# Reshaping a nanobody against a Mug135-like protein

The target was the Mug135-like C-terminal domain-containing protein from *Mycena albidolilacea*.

Target sequence: MCEKAIMELVGGPGAMPAWFQAWNANEFQPLKDAVDAIRIDLATFRAQFANGRCATGHQAPFEVVLFVSGDDPTGAPHNLTAIQNATDITLLSPAELTSYLMGYGLSAQGNPVVRTRRLARHIGYFGLLRI

Starting nanobody, numbered sequentially along the chain: QVQLQESGGGLVQPGGSLRLSCTASESFARFRRLGWYRQISGKERELVARIYYVNGKTDYSDSVKGRFTITRDNTKNTVYLQMNSLKRGDTAVYYCNAERSRFSSSYDIWGQGTQVTVSS

Modelled complex:
Amino acid sequence: MCEKAIMELVGGPGAMPAWFQAWNANEFQPLKDAVDAIRIDLATFRAQFANGRCATGHQAPFEVVLFVSGDDPTGAPHNLTAIQNATDITLLSPAELTSYLMGYGLSAQGNPVVRTRRLARHIGYFGLLRI
Amino acid sequence: QVQLQESGGGLVQPGGSLRLSCTASESFARFRRLGWYRQISGKERELVARIYYVNGKTDYSDSVKGRFTITRDNTKNTVYLQMNSLKRGDTAVYYCNAERSRFSSSYDIWGQGTQVTVSS
Repeated sequence: MCEKAIMELVGGPGAMPAWFQAWNANEFQPLKDAVDAIRIDLATFRAQFANGRCATGHQAPFEVVLFVSGDDPTGAPHNLTAIQNATDITLLSPAELTSYLMGYGLSAQGNPVVRTRRLARHIGYFGLLRI
Repeated sequence: QVQLQESGGGLVQPGGSLRLSCTASESFARFRRLGWYRQISGKERELVARIYYVNGKTDYSDSVKGRFTITRDNTKNTVYLQMNSLKRGDTAVYYCNAERSRFSSSYDIWGQGTQVTVSS
């Protein structure tokens, strides 16, 4: 009875009514965004905390810290070199260093020392860097 | 809710220039790519130009290469489309678009559009 009549009332499977578009934009997507933001924050905090406990990362590799978008920097489409220890941070090319800073929503400005330390601090490493 | 606000459209003569702006209500770092699409009357929406946030790579449709330039200002969360040497065929509604990523999924966010009319 109702399924066919409902489809005709809402304009069929290819057209979305204005009320559904408004509900999706104003109610559903903001809720989904909030949940996803919490998941990203929790994953980020956990990785940062773990990295701060790992000294240089040579005994236990640094965990990946997600980009602000929730993307893994080492995965598609970014495909950046993984940062597993303090030495890896210092060996990033200038272009990859910029990409990491951008994905973390950080300033990419400054000399190599400032930029490298900014990245290290963000991923949770506060120890010595041989730049 | 993330919102994209376009501005800068209008009426211009052939050969003229316009600069479109699109400002996001949140940091661009949440997006994989940002760009401009246009819808010419009676046609489907088509890519004009886009920029990937992290590495800065740009893509242009063949019809606008060399005439249009996409740039960004991350401190203002604004992307620009500089349109030079405008032709009558560039008349369209121009839409700002962003691909917002969340883990392994993504979705597009659209602005309301701004009219560009190239007419003598």

Every structure and binding outcome here came from computation, with no experimental measurement behind it.

## CDR3 and the target's aspartates

The first mutant, F103Y+Y107R, was predicted to bind about as well as the starting design. The binder's Phe103 had rested against target Asp36, Arg39 and Ile40, and its Tyr107 had hydrogen-bonded to target Asp33. Both replacements only grazed the surface. New contacts elsewhere, including hydrogen bonds from binder Ser105 to target Asp36, may have offset the losses. The starting design remained the template, the best design so far and the base for the next mutant.

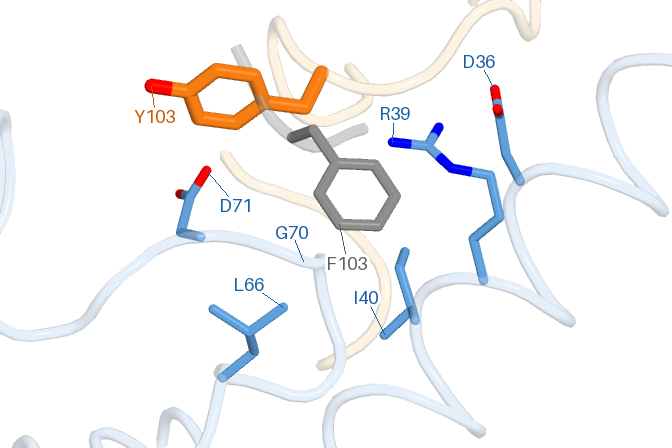
F103Y near target Asp36, Arg39 and Ile40, with the old side chain in gray, the new one in orange and target residues in blue. Here and below, any dashes link polar atoms that lie close in one sampled model; the text counts only contacts that most of the models share.

With R32Y+R100K, predicted binding fell sharply. The template had two salt bridges, from Arg32 in CDR1 to target Asp71 and from Arg100 in CDR3 to target Asp33. Tyrosine removed one charge, while lysine kept the other but lacked arginine's broad hydrogen-bonding head. Either could have mattered, as the mutant could not be placed reliably on the target.

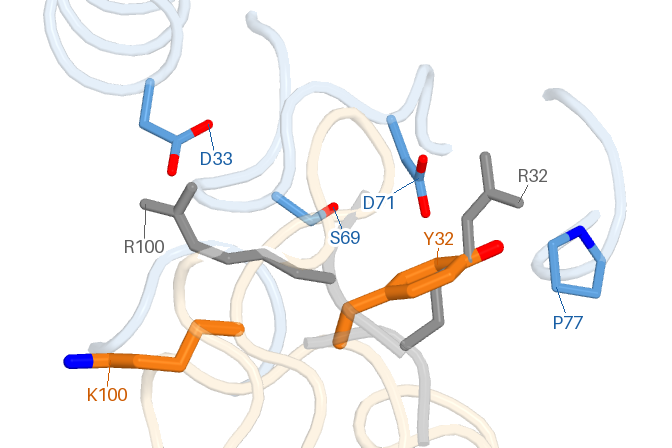
R32Y+R100K with target Asp33, Ser69, Asp71 and Pro77.

## CDR1 and CDR2 around target Met102

A29M+Y53V was computed to be unfavorable. The binder's Tyr53, in CDR2, had lain against target Met102 and hydrogen-bonded to its backbone, whereas the shorter valine hardly reached it. In CDR1, Met29 touched that same methionine, where Ala29 had touched target Val68. The whole binder shifted, and its Ser101 lost a hydrogen bond to target Asp71.

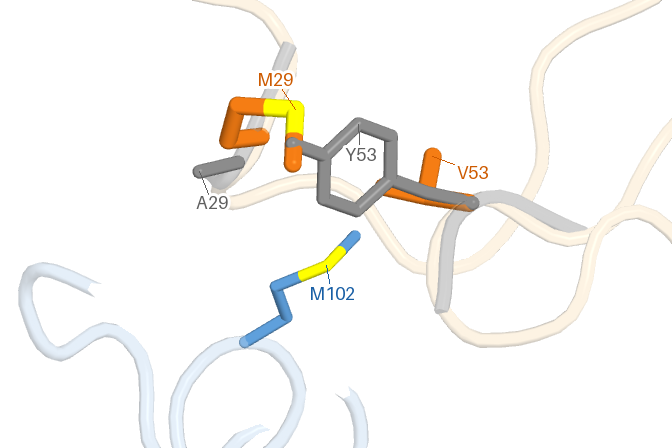
A29M+Y53V beside target Met102, with the old binder laid onto the new pose.

The modelled interface of A29F+V54T was far worse than the template's. Binder Val54 had nestled among target Phe67, His78 and Ser99, and threonine brought a hydroxyl to this partly aromatic patch. Phenylalanine was also much bulkier than the alanine beside target Val68. Both were plausible liabilities, but no dependable pose emerged to distinguish them.

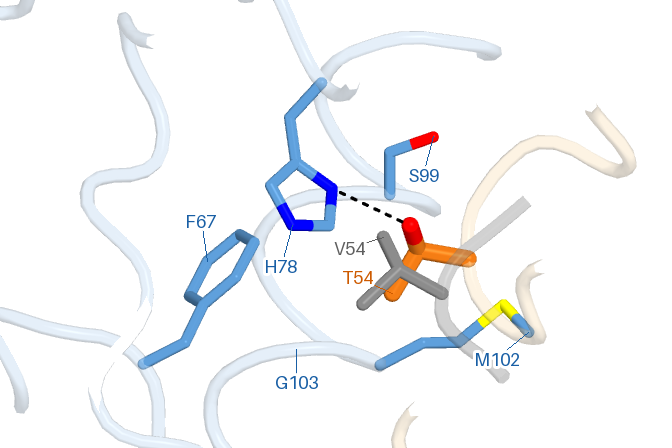
V54T among target Phe67, His78 and Ser99.

## Binder positions 100 to 105

Given N55G+R100L, the binder was expected to bind far more weakly. Its Asn55, in CDR2, had only brushed target Ser99, while Arg100 had paired with target Asp33. Leucine cannot form that salt bridge, which made it the likelier culprit, although glycine could also have loosened CDR2. The mutant's placement was uncertain.

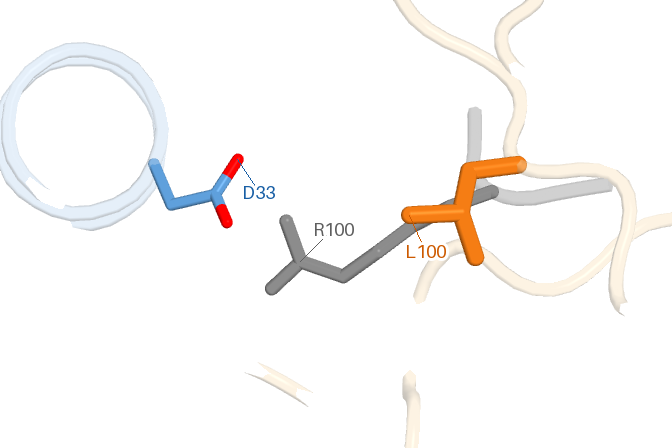
R100L opposite target Asp33, with the mutant laid onto the template's pose.

Predicted binding went down with R100T+R102G. This pair removed two CDR3 arginines, one bridging to target Asp33 and the other lying against target Asp36. Less positive charge would plausibly suit this acidic helix poorly. With no trustworthy pose, the contacts could not explain why the penalty was smaller than the previous mutant's.

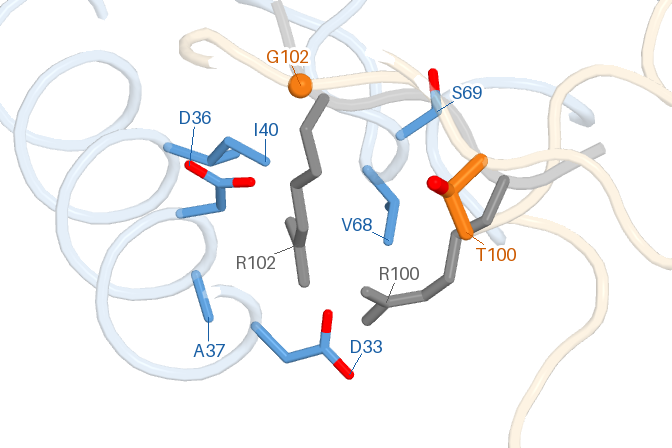
R100T+R102G with target Asp33, Asp36, Ala37 and Ile40.

R32K+S101D came out as strongly unfavorable in the prediction. Both original binder residues had engaged target Asp71, Arg32 through a salt bridge and Ser101 through a hydrogen bond. An aspartate so near Asp71 would probably be repelled, and lysine might not reproduce arginine's geometry. No clear binding arrangement was found.

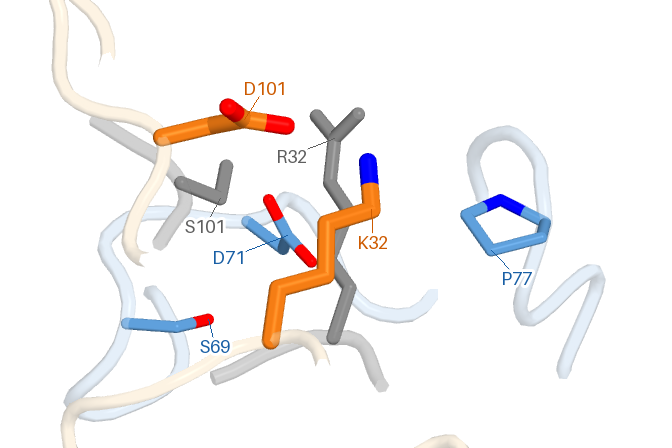
R32K+S101D near target Ser69, Asp71 and Pro77.

For S101G+S105T, the computed interface was better than the template's. Binder Gly101 gave up serine's hydrogen bond to target Asp71, but the backbone of neighboring Arg102 gained one. Binder Thr105 hydrogen-bonded to target Lys32 and Asp36, where serine had made no lasting contact. The backbones of binder Ala29 and target Ser69 also paired, and binder Tyr52 met target Pro77, though Tyr53 lost its hydrogen bond.

Glycine may have let CDR3 settle differently while threonine steadied it, but their effects could not be separated. This mutant became the template.

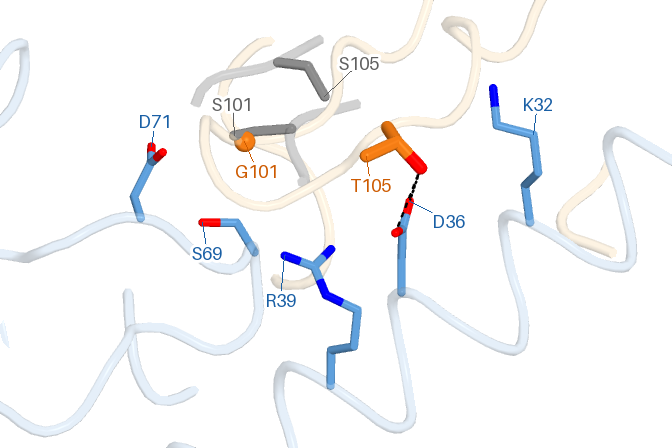
S101G+S105T with target Lys32, Asp36, Ser69 and Asp71.

## Packing across the three loops

Adding V54H+R100K was predicted to weaken binding greatly. Histidine was larger and more polar than the binder valine that had fitted against target Phe67, His78 and Ser99. Lysine again replaced the arginine facing target Asp33, and again no reliable pose resulted. Since R100K had a partner both times, its own cost stayed unknown.

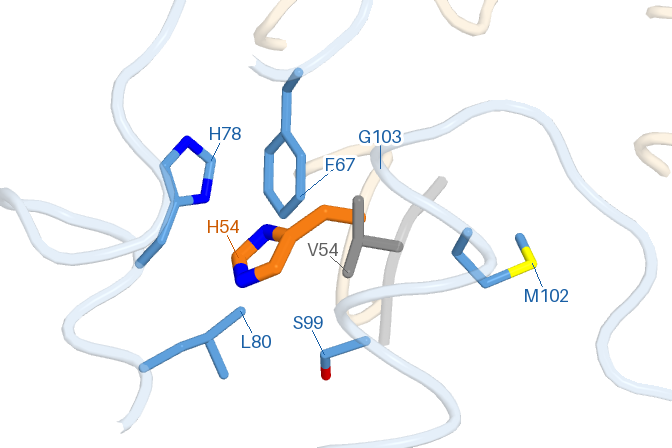
V54H surrounded by target Phe67, His78, Leu80 and Ser99.

With A29L+S104Y, predicted binding rose. Binder Ser104 had hydrogen-bonded to target Asp36, whereas tyrosine spread across Asp33, Asp36, Ala37 and Ile40 on the target's helix and Ser69 and Gly70 on its loop. The ring appeared to fill the space between the two. Binder Leu29 kept alanine's contacts with target Val68 and Ser69 and also reached target Gly105. Either gain could have helped, and both changes entered the template.

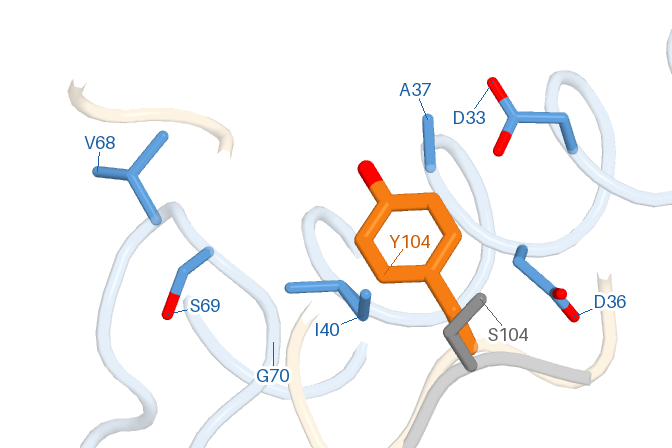
S104Y with target Asp33, Asp36, Ala37, Ile40, Ser69 and Gly70.

Y53R+Y107G was modelled as highly unfavorable. Binder Tyr53 had leaned on target Met102, and Tyr107 by now lay against target Gln29, with a backbone hydrogen bond as well. Arginine put a charge beside a nonpolar methionine, and glycine removed a side chain altogether. Both contacts may have suffered, though the mutant's position could not be resolved.

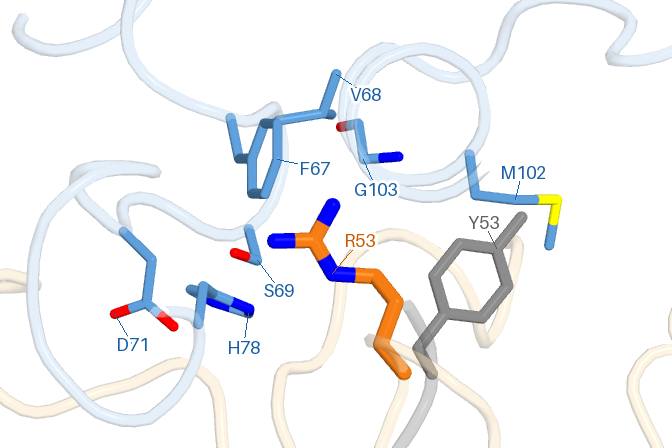
Y53R near target Phe67, Val68 and Met102, with the mutant laid onto the template's pose.

The predicted interface of L29V+Y107R improved on the template's. Binder Val29 retained leucine's contacts with target Val68, Ser69 and Gly105, and Arg107 retained tyrosine's with target Gln29. Binder Ser106 newly touched target Lys32, but the contacts otherwise explained little. A compact valine, or more positive charge near an acidic surface, might have helped. Y107R had earlier been part of a neutral pair, so it could not simply take the credit. Both changes were carried forward.

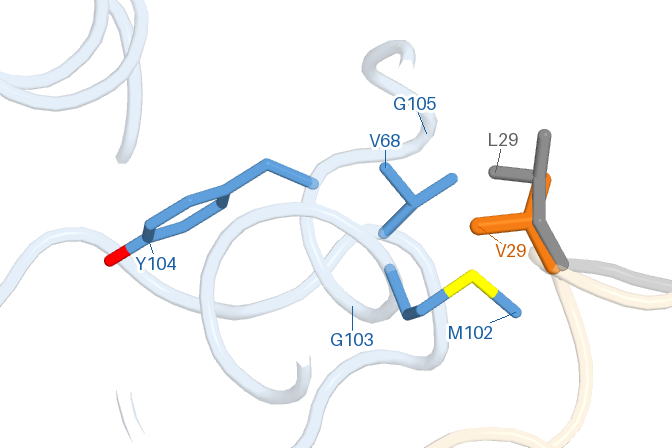
L29V beside target Val68, Met102 and Gly105.

## Along the target loop from Leu66 to Asp71

A binder carrying V54F+Y104G was expected to bind less well. Its Gly104 kept none of tyrosine's broad contact with the target's helix and loop. Its Phe54 still met target His78 and Ser99 but traded Phe67 for Pro77. The pose moved, breaking the backbone hydrogen bonds from binder Val29 and Gly101 to target Ser69, and new contacts elsewhere apparently did not compensate.

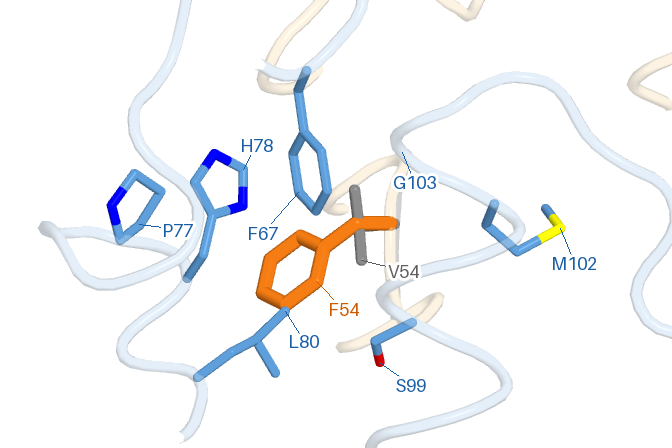
V54F with target Phe67, Pro77, His78 and Ser99.

Computed binding declined with R32S+R102G. Binder Ser32 still hydrogen-bonded to target Asp71, but the salt bridge and the contact with target Pro77 were gone. Binder Gly102 kept a backbone bond to Asp71 while losing the one to target Gly70, and the binder's Tyr104 covered less surface. A neutral hydrogen bond may have been a poor substitute for a charge pair, though both arginines left together.

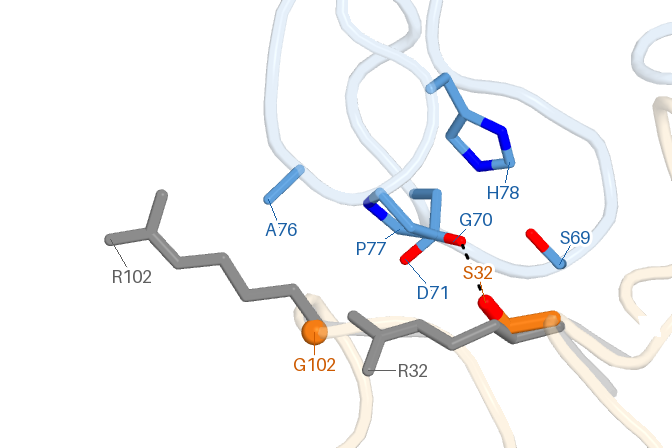
R32S+R102G near target Gly70, Asp71 and Pro77.

F103W+Y104L was predicted to be very unfavorable. Binder Phe103 had sat against target Ile40, Leu66 and Gly70, with backbone bonds to Arg39 and Gly70. Tryptophan touched only Arg39. Binder Leu104 lay along target Lys32, Val35 and Asp36, no longer spanning helix and loop. Backbone pairing with target Ser69 and Gly70 disappeared, suggesting that shape mattered here beyond simple hydrophobicity.

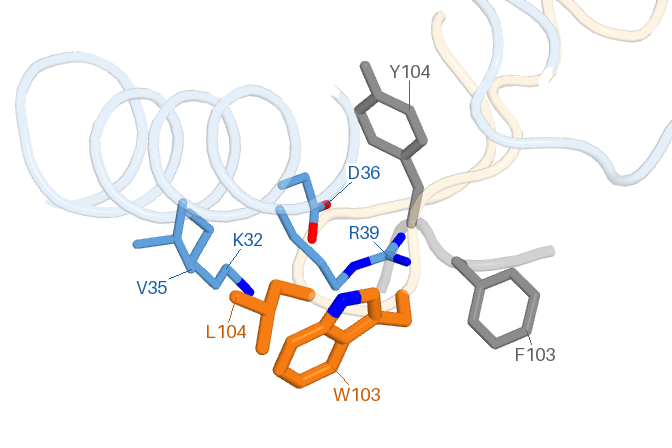
F103W+Y104L with target Lys32, Val35, Asp36 and Arg39, the old binder laid onto the new pose.

The interface computed for F31L+Y53W fell far below the template's. Binder position 31 only skimmed target Ser69 before and after, while Trp53 lost most of tyrosine's contact with target Met102. Farther away, binder Arg102 and Phe103 lost their backbone bonds to target Gly70. Phe31 might have supported the binder's loops from within, but the local contacts alone did not explain so large a drop.

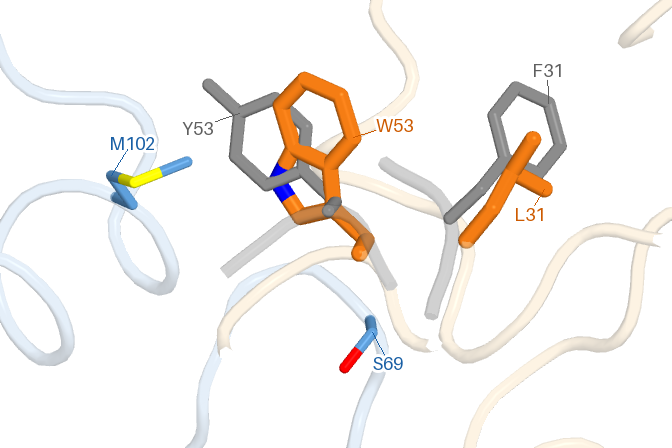
F31L+Y53W beside target Ser69 and Met102.

With F103L+T105S, the binder was predicted to hold the target less tightly. Its Ser105 preserved threonine's hydrogen bonds to target Asp36. Its Leu103 still reached target Ile40 and Leu66, but lost the contact with Gly70 and the backbone bonds to Arg39 and Gly70. That pattern pointed toward the missing ring, which may have positioned the CDR3 backbone.

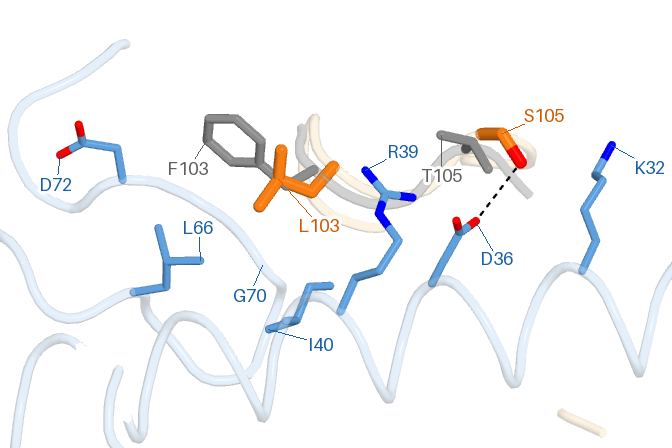
F103L+T105S with target Asp36, Arg39, Ile40, Leu66 and Gly70.

Modelled binding dropped steeply with Y104E+R107Y. Binder Glu104 made no stable contact, plausibly because target Asp33 and Asp36 repelled it. Binder Tyr107 still touched target Gln29 but lacked the backbone hydrogen bond, and the binder's backbone pairing with target Ser69 and Gly70 was disrupted again.

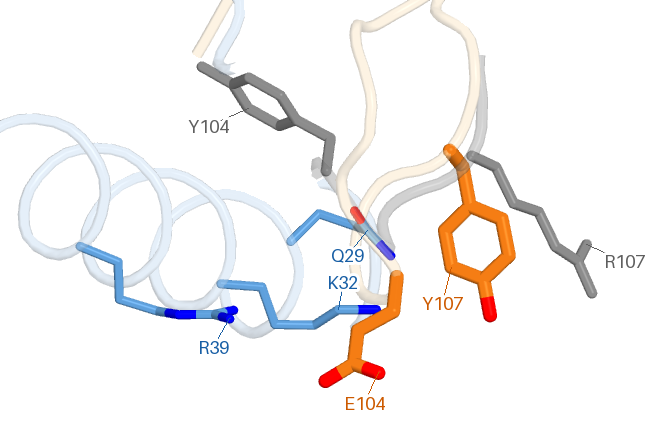
Y104E+R107Y with target Gln29, Lys32 and Arg39, the old binder laid onto the new pose.

## The whole interface

The best design overall was the template produced by L29V+Y107R. It differed from the start by A29V+S101G+S104Y+S105T+Y107R and was predicted to bind far better, with a confidently modelled interface.

Final sequence: QVQLQESGGGLVQPGGSLRLSCTASESFVRFRRLGWYRQISGKERELVARIYYVNGKTDYSDSVKGRFTITRDNTKNTVYLQMNSLKRGDTAVYYCNAERGRFYTSRDIWGQGTQVTVSS

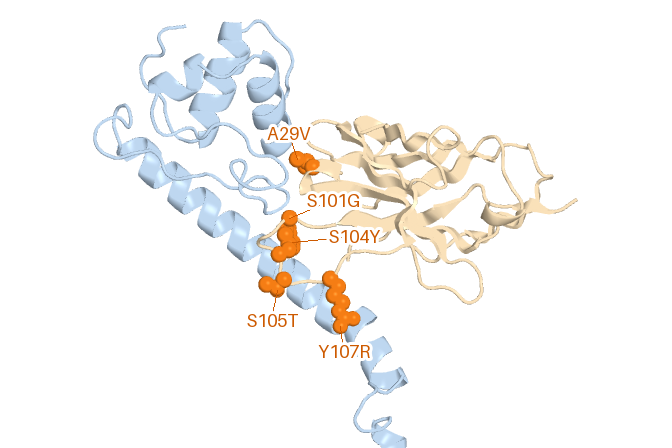
The final complex, with the target in pale blue, the binder in pale orange and side chains that differ from the start as orange spheres.

The predictions favored a binder that paired its backbone with target Ser69 and Gly70 and filled the space between that loop and the acidic helix. In CDR3, this meant phenylalanine at 103 against target Ile40 and Leu66, tyrosine at 104 spanning helix and loop, glycine at 101, and a small hydroxyl side chain at 105 for target Asp36. Binder arginines at 32 and 100 matched target Asp71 and Asp33, and another at 107 lay against target Gln29. Compact nonpolar side chains suited binder positions 29 and 54, with tyrosine at 53 against target Met102.

Because changes came in pairs, these individual preferences remained inferences. Taken together, the predictions argued against acidic residues at binder positions 101 and 104, against replacing the arginines at 32, 100 and 102, and against added bulk or polarity at 54. They also disfavored giving up the binder's tyrosines at 53 and 104, or exchanging its Phe103 for leucine or tryptophan.